Nanobody variants against an Anaerolineae acylphosphatase-like protein

The target was an acylphosphatase-like domain-containing protein from Anaerolineae, possibly a single domain of it. The site combined hydrophobic side chains on helices and loops with arginines and accessible backbone. All structures and effects on binding described here were predicted by computation, not measured.

Target sequence: MSEAWTYEIEVQGRIGERWAHWFDDMLVTARGEAQSARTTLTGTVADQAALLGLLQKLYTLGLPLLLVRRK

Starting nanobody, numbered sequentially along the chain: QVQLQESGGGLVQAGGSLRLSCATSTHISSFNSVAWFRQAPGKEREFVAVLFWSGGITDYANSVKNRFTISRDNAKNTVYLQMNSLKPEDTAVYYCAAATGLVVTDDADDYDNWGQGTQVTVSS

Backbone model:
Amino acid sequence: MSEAWTYEIEVQGRIGERWAHWFDDMLVTARGEAQSARTTLTGTVADQAALLGLLQKLYTLGLPLLLVRRK
Amino acid sequence: QVQLQESGGGLVQAGGSLRLSCATSTHISSFNSVAWFRQAPGKEREFVAVLFWSGGITDYANSVKNRFTISRDNAKNTVYLQMNSLKPEDTAVYYCAAATGLVVTDDADDYDNWGQGTQVTVSS
């Protein structure tokens, strides 16, 4: 069983408050406006399957993945 | 140049159904998302439903959940809003809007392409 780790995930774009609960265990922070907006999700992820699930959610929203970093 | 045109509005009795259409002048895949908004007299535009192109994912305002369904027909470059169990409170001008930016949003200001609207009137 994989050990939990803290991840930083960055995507291009912005995620509105209505969708924040999709990422309940993550701190979701947006910066920038319009075409230059970026969103960072930071938090503890239980294992690799949970990480892939988060990335799939972001993919279904159409936001390009820019960074995945284990902290 | 993207043009959006709504159709399918009209007068309907409470409990009835209507299907709105939003035709685009270009392929719908040119947008990140397409949404429906509505505006009743004297009120601000209100988010109704959104469809995200990449995953085909949809979401809805709480007031219309389980009654309204947003869908698409890519061959016809058309997005639909099926409205069931209509209530007088649903009376409004309904607008189709599209966002080309990378935003997951219910904020009308984030949508950069708008139709002219279609009136839906629900009588009691």

At the start, the binder's Val50, Phe52, Val104 and Asp106 lay against target Trp19, and its Asp59 hydrogen-bonded to that residue. The CDR3 backbone paired with target Arg14 and Gly16, while binder Asp106 and Asp110 formed salt bridges with target Arg18 and Arg14, respectively. Every swap was made in the binder, and each mutant was built on and compared with the best design so far.

Asp59→Lys, in CDR2, lowered predicted affinity and was dropped. The aspartate had hydrogen-bonded to target Trp19, whereas lysine cannot accept a hydrogen bond and would bring positive charge near target Arg18. Either could have hurt, but the mutant had no reliable modelled complex in which to check.

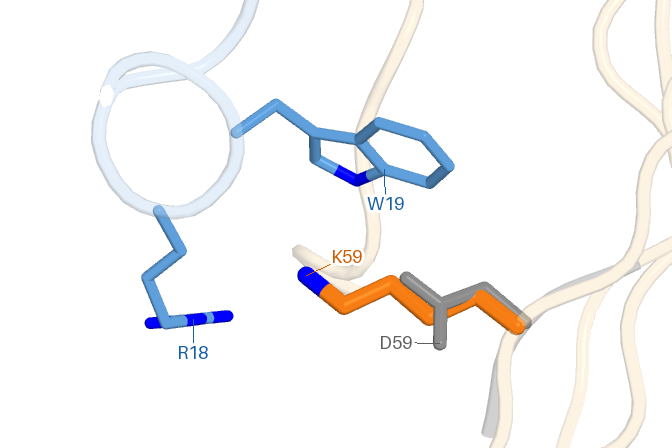
Asp59→Lys near target Arg18 and Trp19, with the old side chain gray, the new one orange and target residues blue. Only one of the repeated predictions is pictured each time, with dashes for its possible hydrogen bonds; the text goes by what most predictions agree on, which may be fewer bonds.

With Asn32→Thr + Thr105→Leu, predicted affinity was far lower. Asn32 in CDR1 had only grazed target Leu61 and Gly62, as Thr105 in CDR3 had grazed target Trp19. Such light contacts did not explain so large a loss, and the mutant could not be placed on the target with confidence.

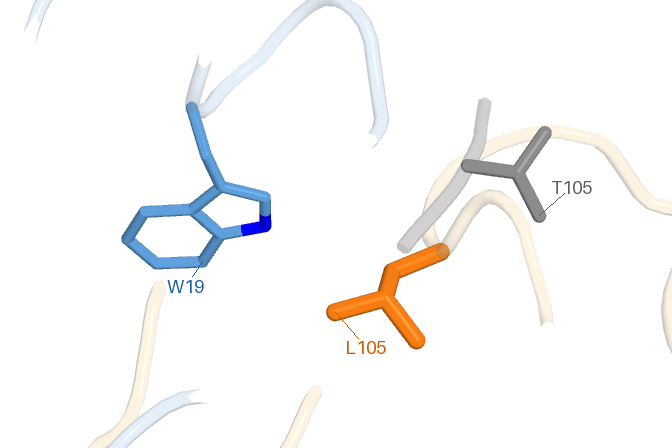
Thr105→Leu beside target Trp19.

Gly55→Ala + Gly101→Lys + Val103→Ile gave lower predicted affinity and an uncertain binding position. Gly55 had made a backbone hydrogen bond with target Thr60, Val103 had rested on target Arg14, and Gly101 had no lasting contact. Alanine may have disfavored a CDR2 turn that glycine allowed, though no swap was tested separately.

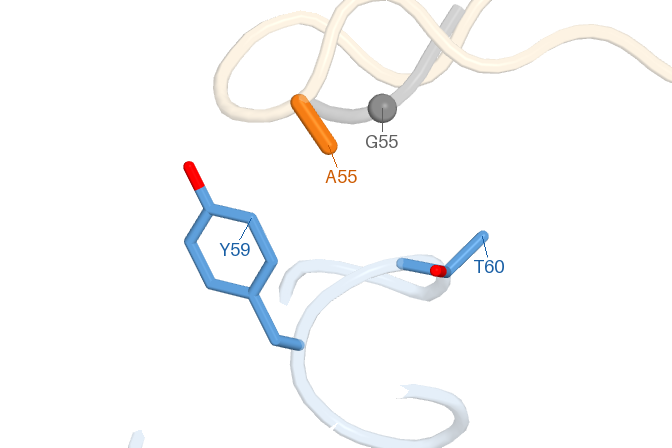
Gly55→Ala with target Tyr59 and Thr60.

For Asn32→Arg + Leu102→Thr + Asp106→Ile, predicted affinity was much lower, and no dependable complex emerged. Asn32 had been peripheral, but Leu102 had packed against target Gln12 and Pro64, and Asp106 had paired with the charge of target Arg18. Losing both hydrophobic surface and a salt bridge was a plausible cause.

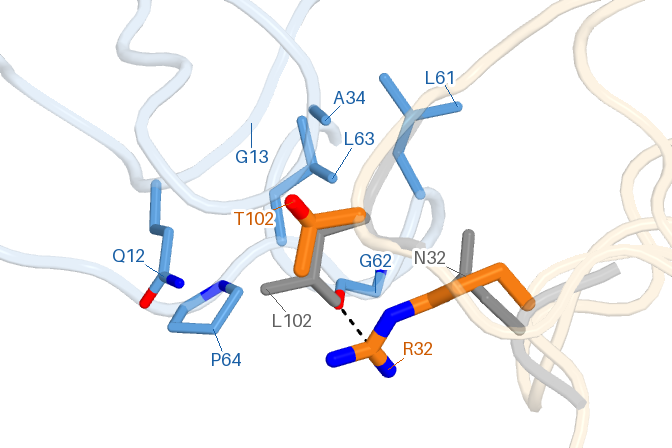
Leu102→Thr and Asn32→Arg near target Gln12, Leu61, Gly62 and Pro64.

Asp59→Ser + Asp110→Asn made predicted affinity far lower, with the binder's placement unresolved. The swaps removed the carboxylates that had engaged target Trp19 and Arg14. Serine may have been too short to reach the tryptophan, and neutral asparagine cannot form a salt bridge, but their shares of the loss were unknown.

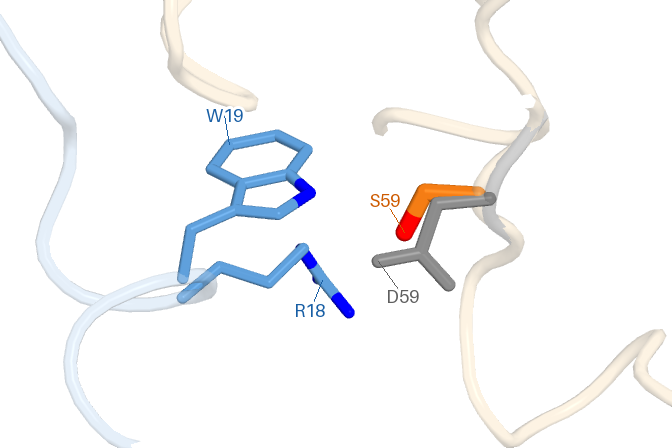
Asp59→Ser laid onto the earlier design's pose, near target Arg18 and Trp19.

Ile57→Ser, in CDR2, raised predicted affinity, and this mutant became the best design so far. Isoleucine had leaned on target Trp22 and Thr60. Serine gave up Trp22 but stayed against Thr60 and formed a backbone-to-backbone hydrogen bond with it. The smaller side chain perhaps let the main chains settle together more favorably.

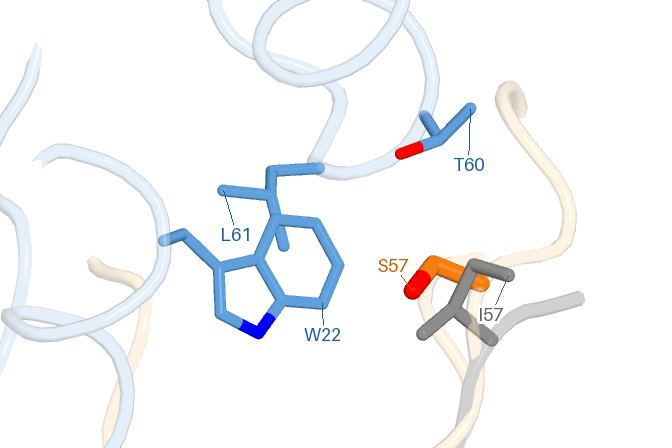
Ile57→Ser among target Trp22, Thr60 and Leu61.

After Asp59→Arg + Leu102→Ala, predicted affinity was far lower than for the Ser57 design. There, Asp59 had lain against target Trp19, and Leu102 against target Gln12 and Pro64. The mutant yielded no trustworthy structure, but alanine would cover less of that patch, and the new arginine might be repelled by target Arg18.

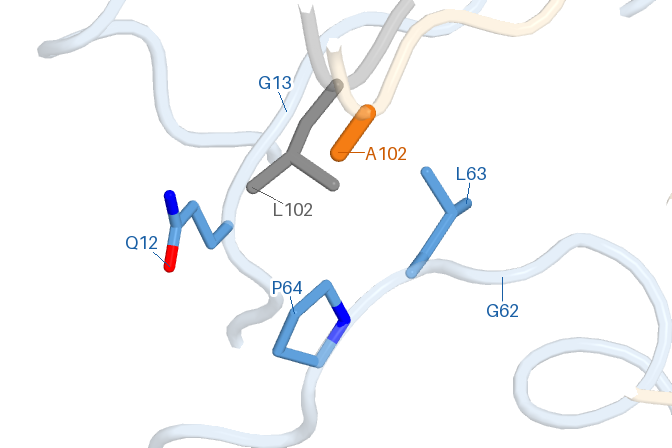
Leu102→Ala beside target Gln12, Leu63 and Pro64.

The mutant Phe52→Met + Asp59→Ser had much lower predicted affinity and no well-defined binding mode. Both CDR2 residues had touched target Trp19, with Phe52 also reaching target Leu61. Trading a rigid ring for a flexible chain while removing the carboxylate probably loosened the fit around the tryptophan.

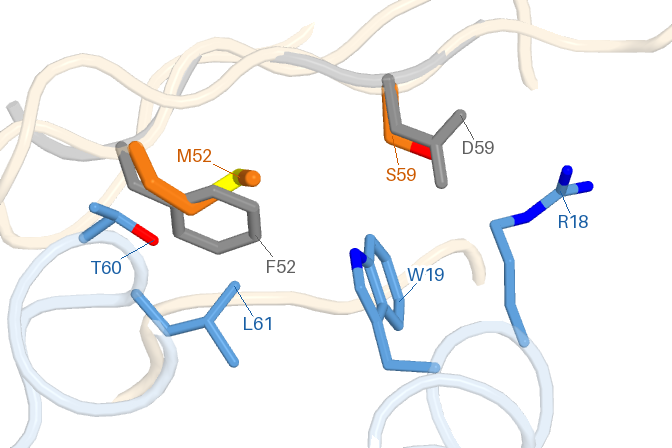
Phe52→Met and Asp59→Ser overlaid on the earlier design's pose, with target Arg18, Trp19, Thr60 and Leu61.

Leu102→Phe + Val103→Tyr, in CDR3, gave higher predicted affinity, and both swaps were carried forward. Phe102 kept the packing against target Gln12 and Pro64 and the backbone bond to target Arg14. Tyr103 still lay along Arg14 and added a hydrogen bond to the backbone of target Ala34. The longer reach of tyrosine may have helped, although neither ring was tested alone. Binder Asp110 lost its salt bridge to Arg14, suggesting that this pairing was dispensable here.

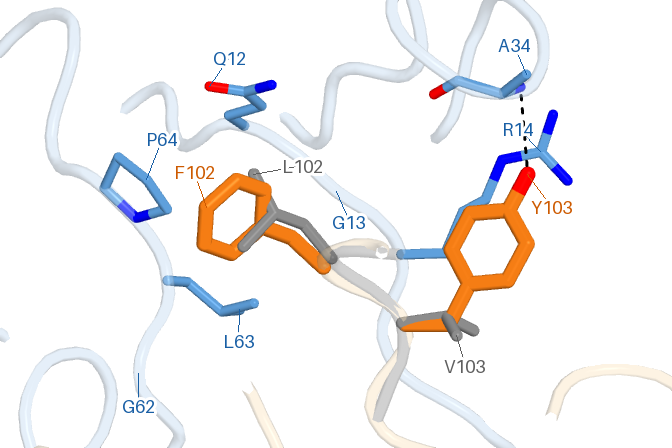
Leu102→Phe and Val103→Tyr with target Gln12, Arg14, Ala34 and Pro64.

With Ser54→Asn + Gly101→Leu + Val104→Ile, predicted affinity was higher, making this the best design so far. Position 54 stayed at the fringe, near target Tyr59. Leu101 reached target Ala34 and Gln35, where glycine had made no stable contact, and binder Tyr103 picked up target Ala37. Ile104 preserved valine's backbone bonds to target Arg14 and Gly16 and its packing against Trp19, Leu61 and Leu63, while also meeting target Ile15. Fuller nonpolar packing by CDR3 was a likely reason, with no single swap able to take the credit.

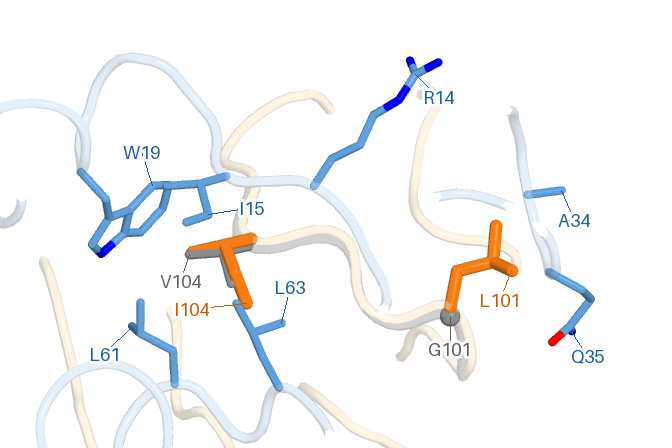
Val104→Ile and Gly101→Leu among target Ile15, Trp19, Ala34, Gln35, Leu61 and Leu63.

Asn32→Lys + Ala99→Gly moved predicted affinity higher, and the pair was kept. The faint contact of Asn32 with target Leu61 and Gly62 disappeared, and position 99 in CDR3 had no persistent contact before or after. The contacts did not explain the gain.

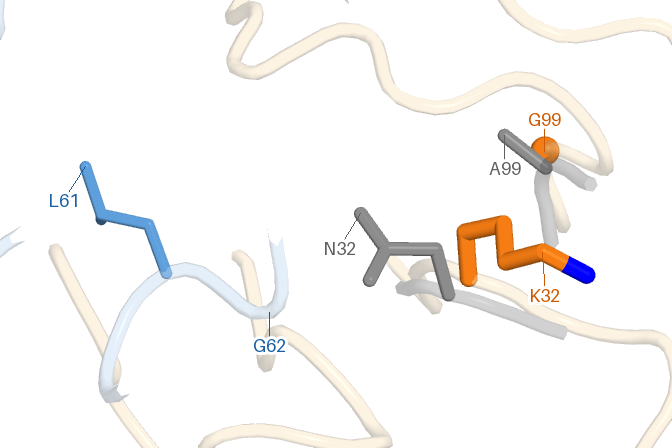
Asn32→Lys and Ala99→Gly, shown with target Leu61 and Gly62.

For Val50→Ile + Phe52→Leu + Tyr103→Ala, predicted affinity was far lower and the complex was left in doubt. Val50 and Phe52 had both pressed on target Trp19, while Tyr103 had spanned target Arg14, Ala34 and Ala37. The swaps removed aromatic rings from separate parts of the interface, which probably cost packing in both.

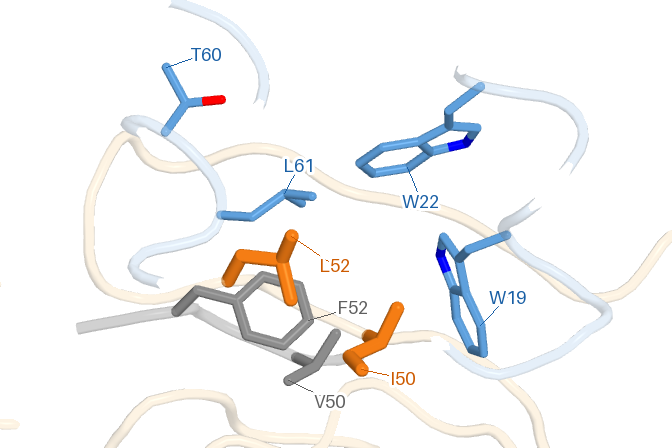
Phe52→Leu and Val50→Ile near target Trp19, Trp22, Thr60 and Leu61.

Gly56→Arg + Ile104→Ser sharply lowered predicted affinity, leaving no convincing placement. Gly56 in CDR2 had merely brushed target Thr60, but Ile104 had sat among target Ile15, Trp19, Leu61 and Leu63. A small polar serine would leave that hydrophobic hollow underfilled, though replacing the loop glycine could also have contributed.

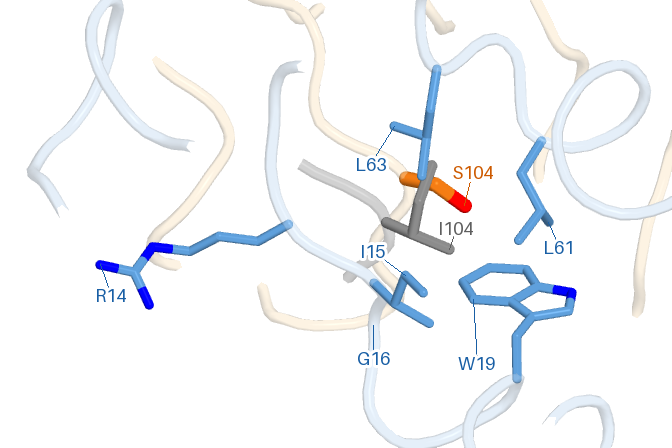
Ile104→Ser among target Ile15, Trp19, Leu61 and Leu63.

The mutant Asp59→Glu + Phe102→Leu had lower predicted affinity. Glutamate rested against target Arg18 and Trp19 but lacked the hydrogen bond that aspartate made to Trp19 in the best design so far. Leu102 retained phenylalanine's partners, target Gln12, Leu63 and Pro64, and the backbone bond to Arg14. The longer acid may have been poorly aligned for hydrogen bonding, or leucine may have covered the same patch less fully.

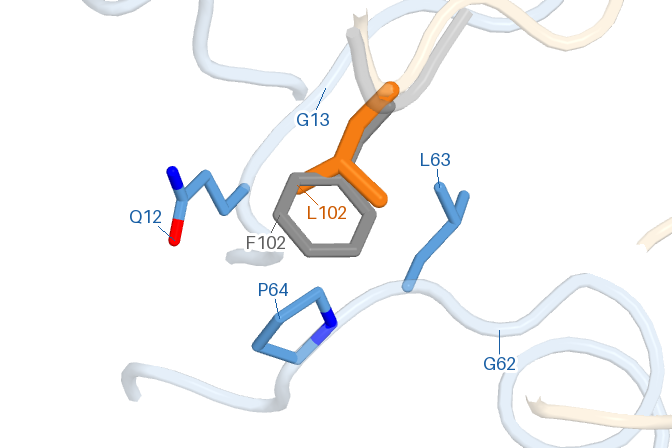
Phe102→Leu beside target Gln12, Leu63 and Pro64.

After Gly56→Asn + Thr105→Val, predicted affinity was much lower, with no reliable bound structure. The original residues had only skimmed target Thr60 and Trp19, respectively, so contacts offered little explanation. Glycine's flexibility or threonine's hydroxyl may have supported the shape of its own loop.

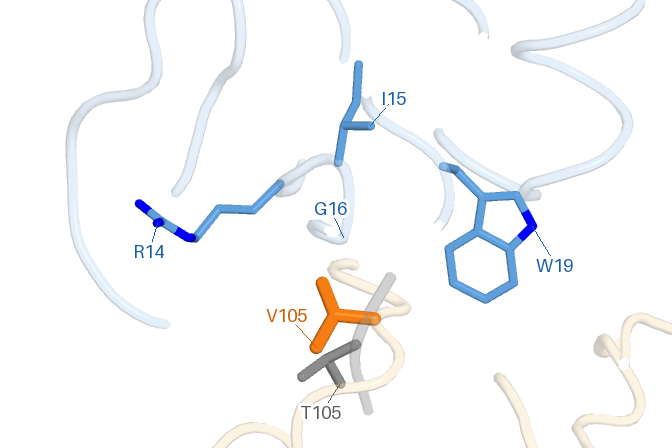
Thr105→Val with target Arg14, Ile15, Gly16 and Trp19.

Ser57→Leu + Ile104→Arg resulted in far lower predicted affinity, and the binding geometry could not be established. Arginine would push a long, charged side chain into the hydrophobic hollow beside target Trp19. Leucine also restored bulk next to target Thr60, where serine had been preferred over isoleucine, so both swaps were plausible causes.

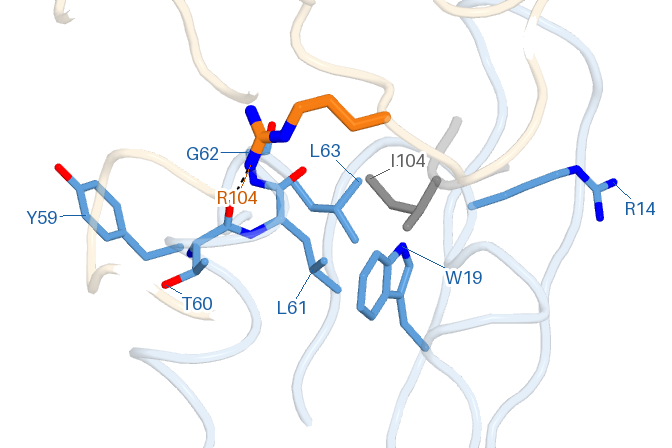
Ile104→Arg near target Arg14, Trp19, Leu61 and Leu63.

Thr100→Ser, in CDR3, left predicted affinity essentially unchanged and was not adopted. Neither residue made a sustained contact with the target, consistent with the lost methyl group mattering little.

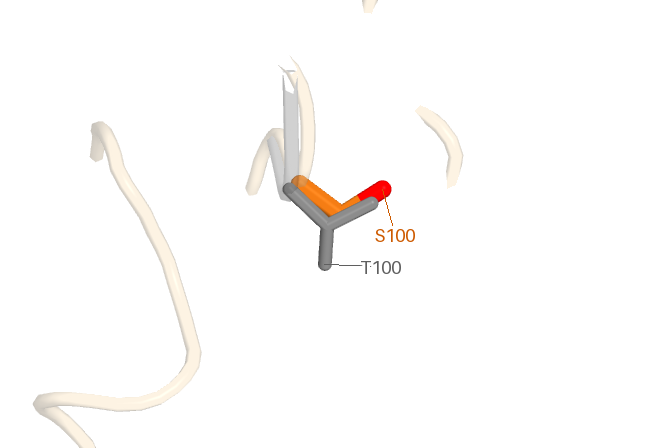
Thr100→Ser, with no target residue close enough to be drawn.

The best design overall carried Asn32→Lys + Ser54→Asn + Ile57→Ser + Ala99→Gly + Gly101→Leu + Leu102→Phe + Val103→Tyr + Val104→Ile. Its predicted affinity was far higher than that of the starting nanobody, and its interface was modelled with confidence.

Final sequence: QVQLQESGGGLVQAGGSLRLSCATSTHISSFKSVAWFRQAPGKEREFVAVLFWNGGSTDYANSVKNRFTISRDNAKNTVYLQMNSLKPEDTAVYYCAAGTLFYITDDADDYDNWGQGTQVTVSS

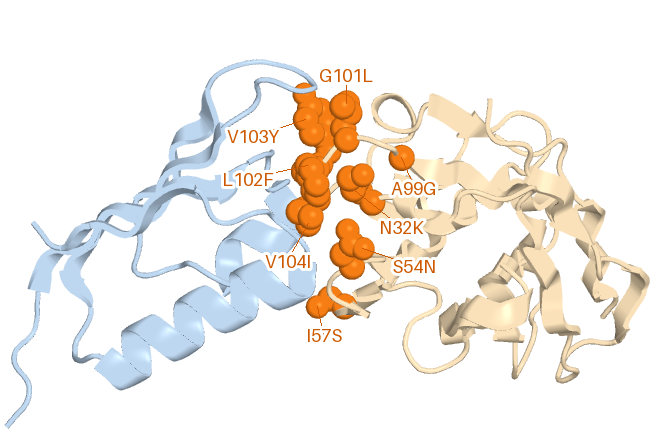
The whole final complex, with the target pale blue, the binder pale orange and side chains that differ from the start as orange spheres.

The predictions favored a binder whose CDR3 backbone paired with target Arg14 and Gly16, with a branched hydrophobic residue at 104 filling the space among target Ile15, Trp19, Leu61 and Leu63. Beside it, the favored combination was large, mostly nonpolar side chains at 101 to 103: leucine on target Ala34 and Gln35, phenylalanine on target Gln12 and Pro64, and tyrosine reaching the Ala34 backbone. Around target Trp19, the best design retained hydrophobic Val50, aromatic Phe52 and the short acid Asp59. Binder Phe47, Tyr60 and Asp106 held target Arg18 through packing, a backbone hydrogen bond and a salt bridge, respectively, and a small serine at 57 suited the backbone contact with target Thr60.

The predictions disfavored every mutant that replaced binder Asp59, even with glutamate. They also went against polar or charged residues at 104, smaller ones at 102, loss of the rings at 52 and 103, and replacement of Gly55, Gly56, Thr105 or Asp106. Apart from lysine at 59, these warnings came from combined swaps, so they marked changes to avoid without fixing the cost of each.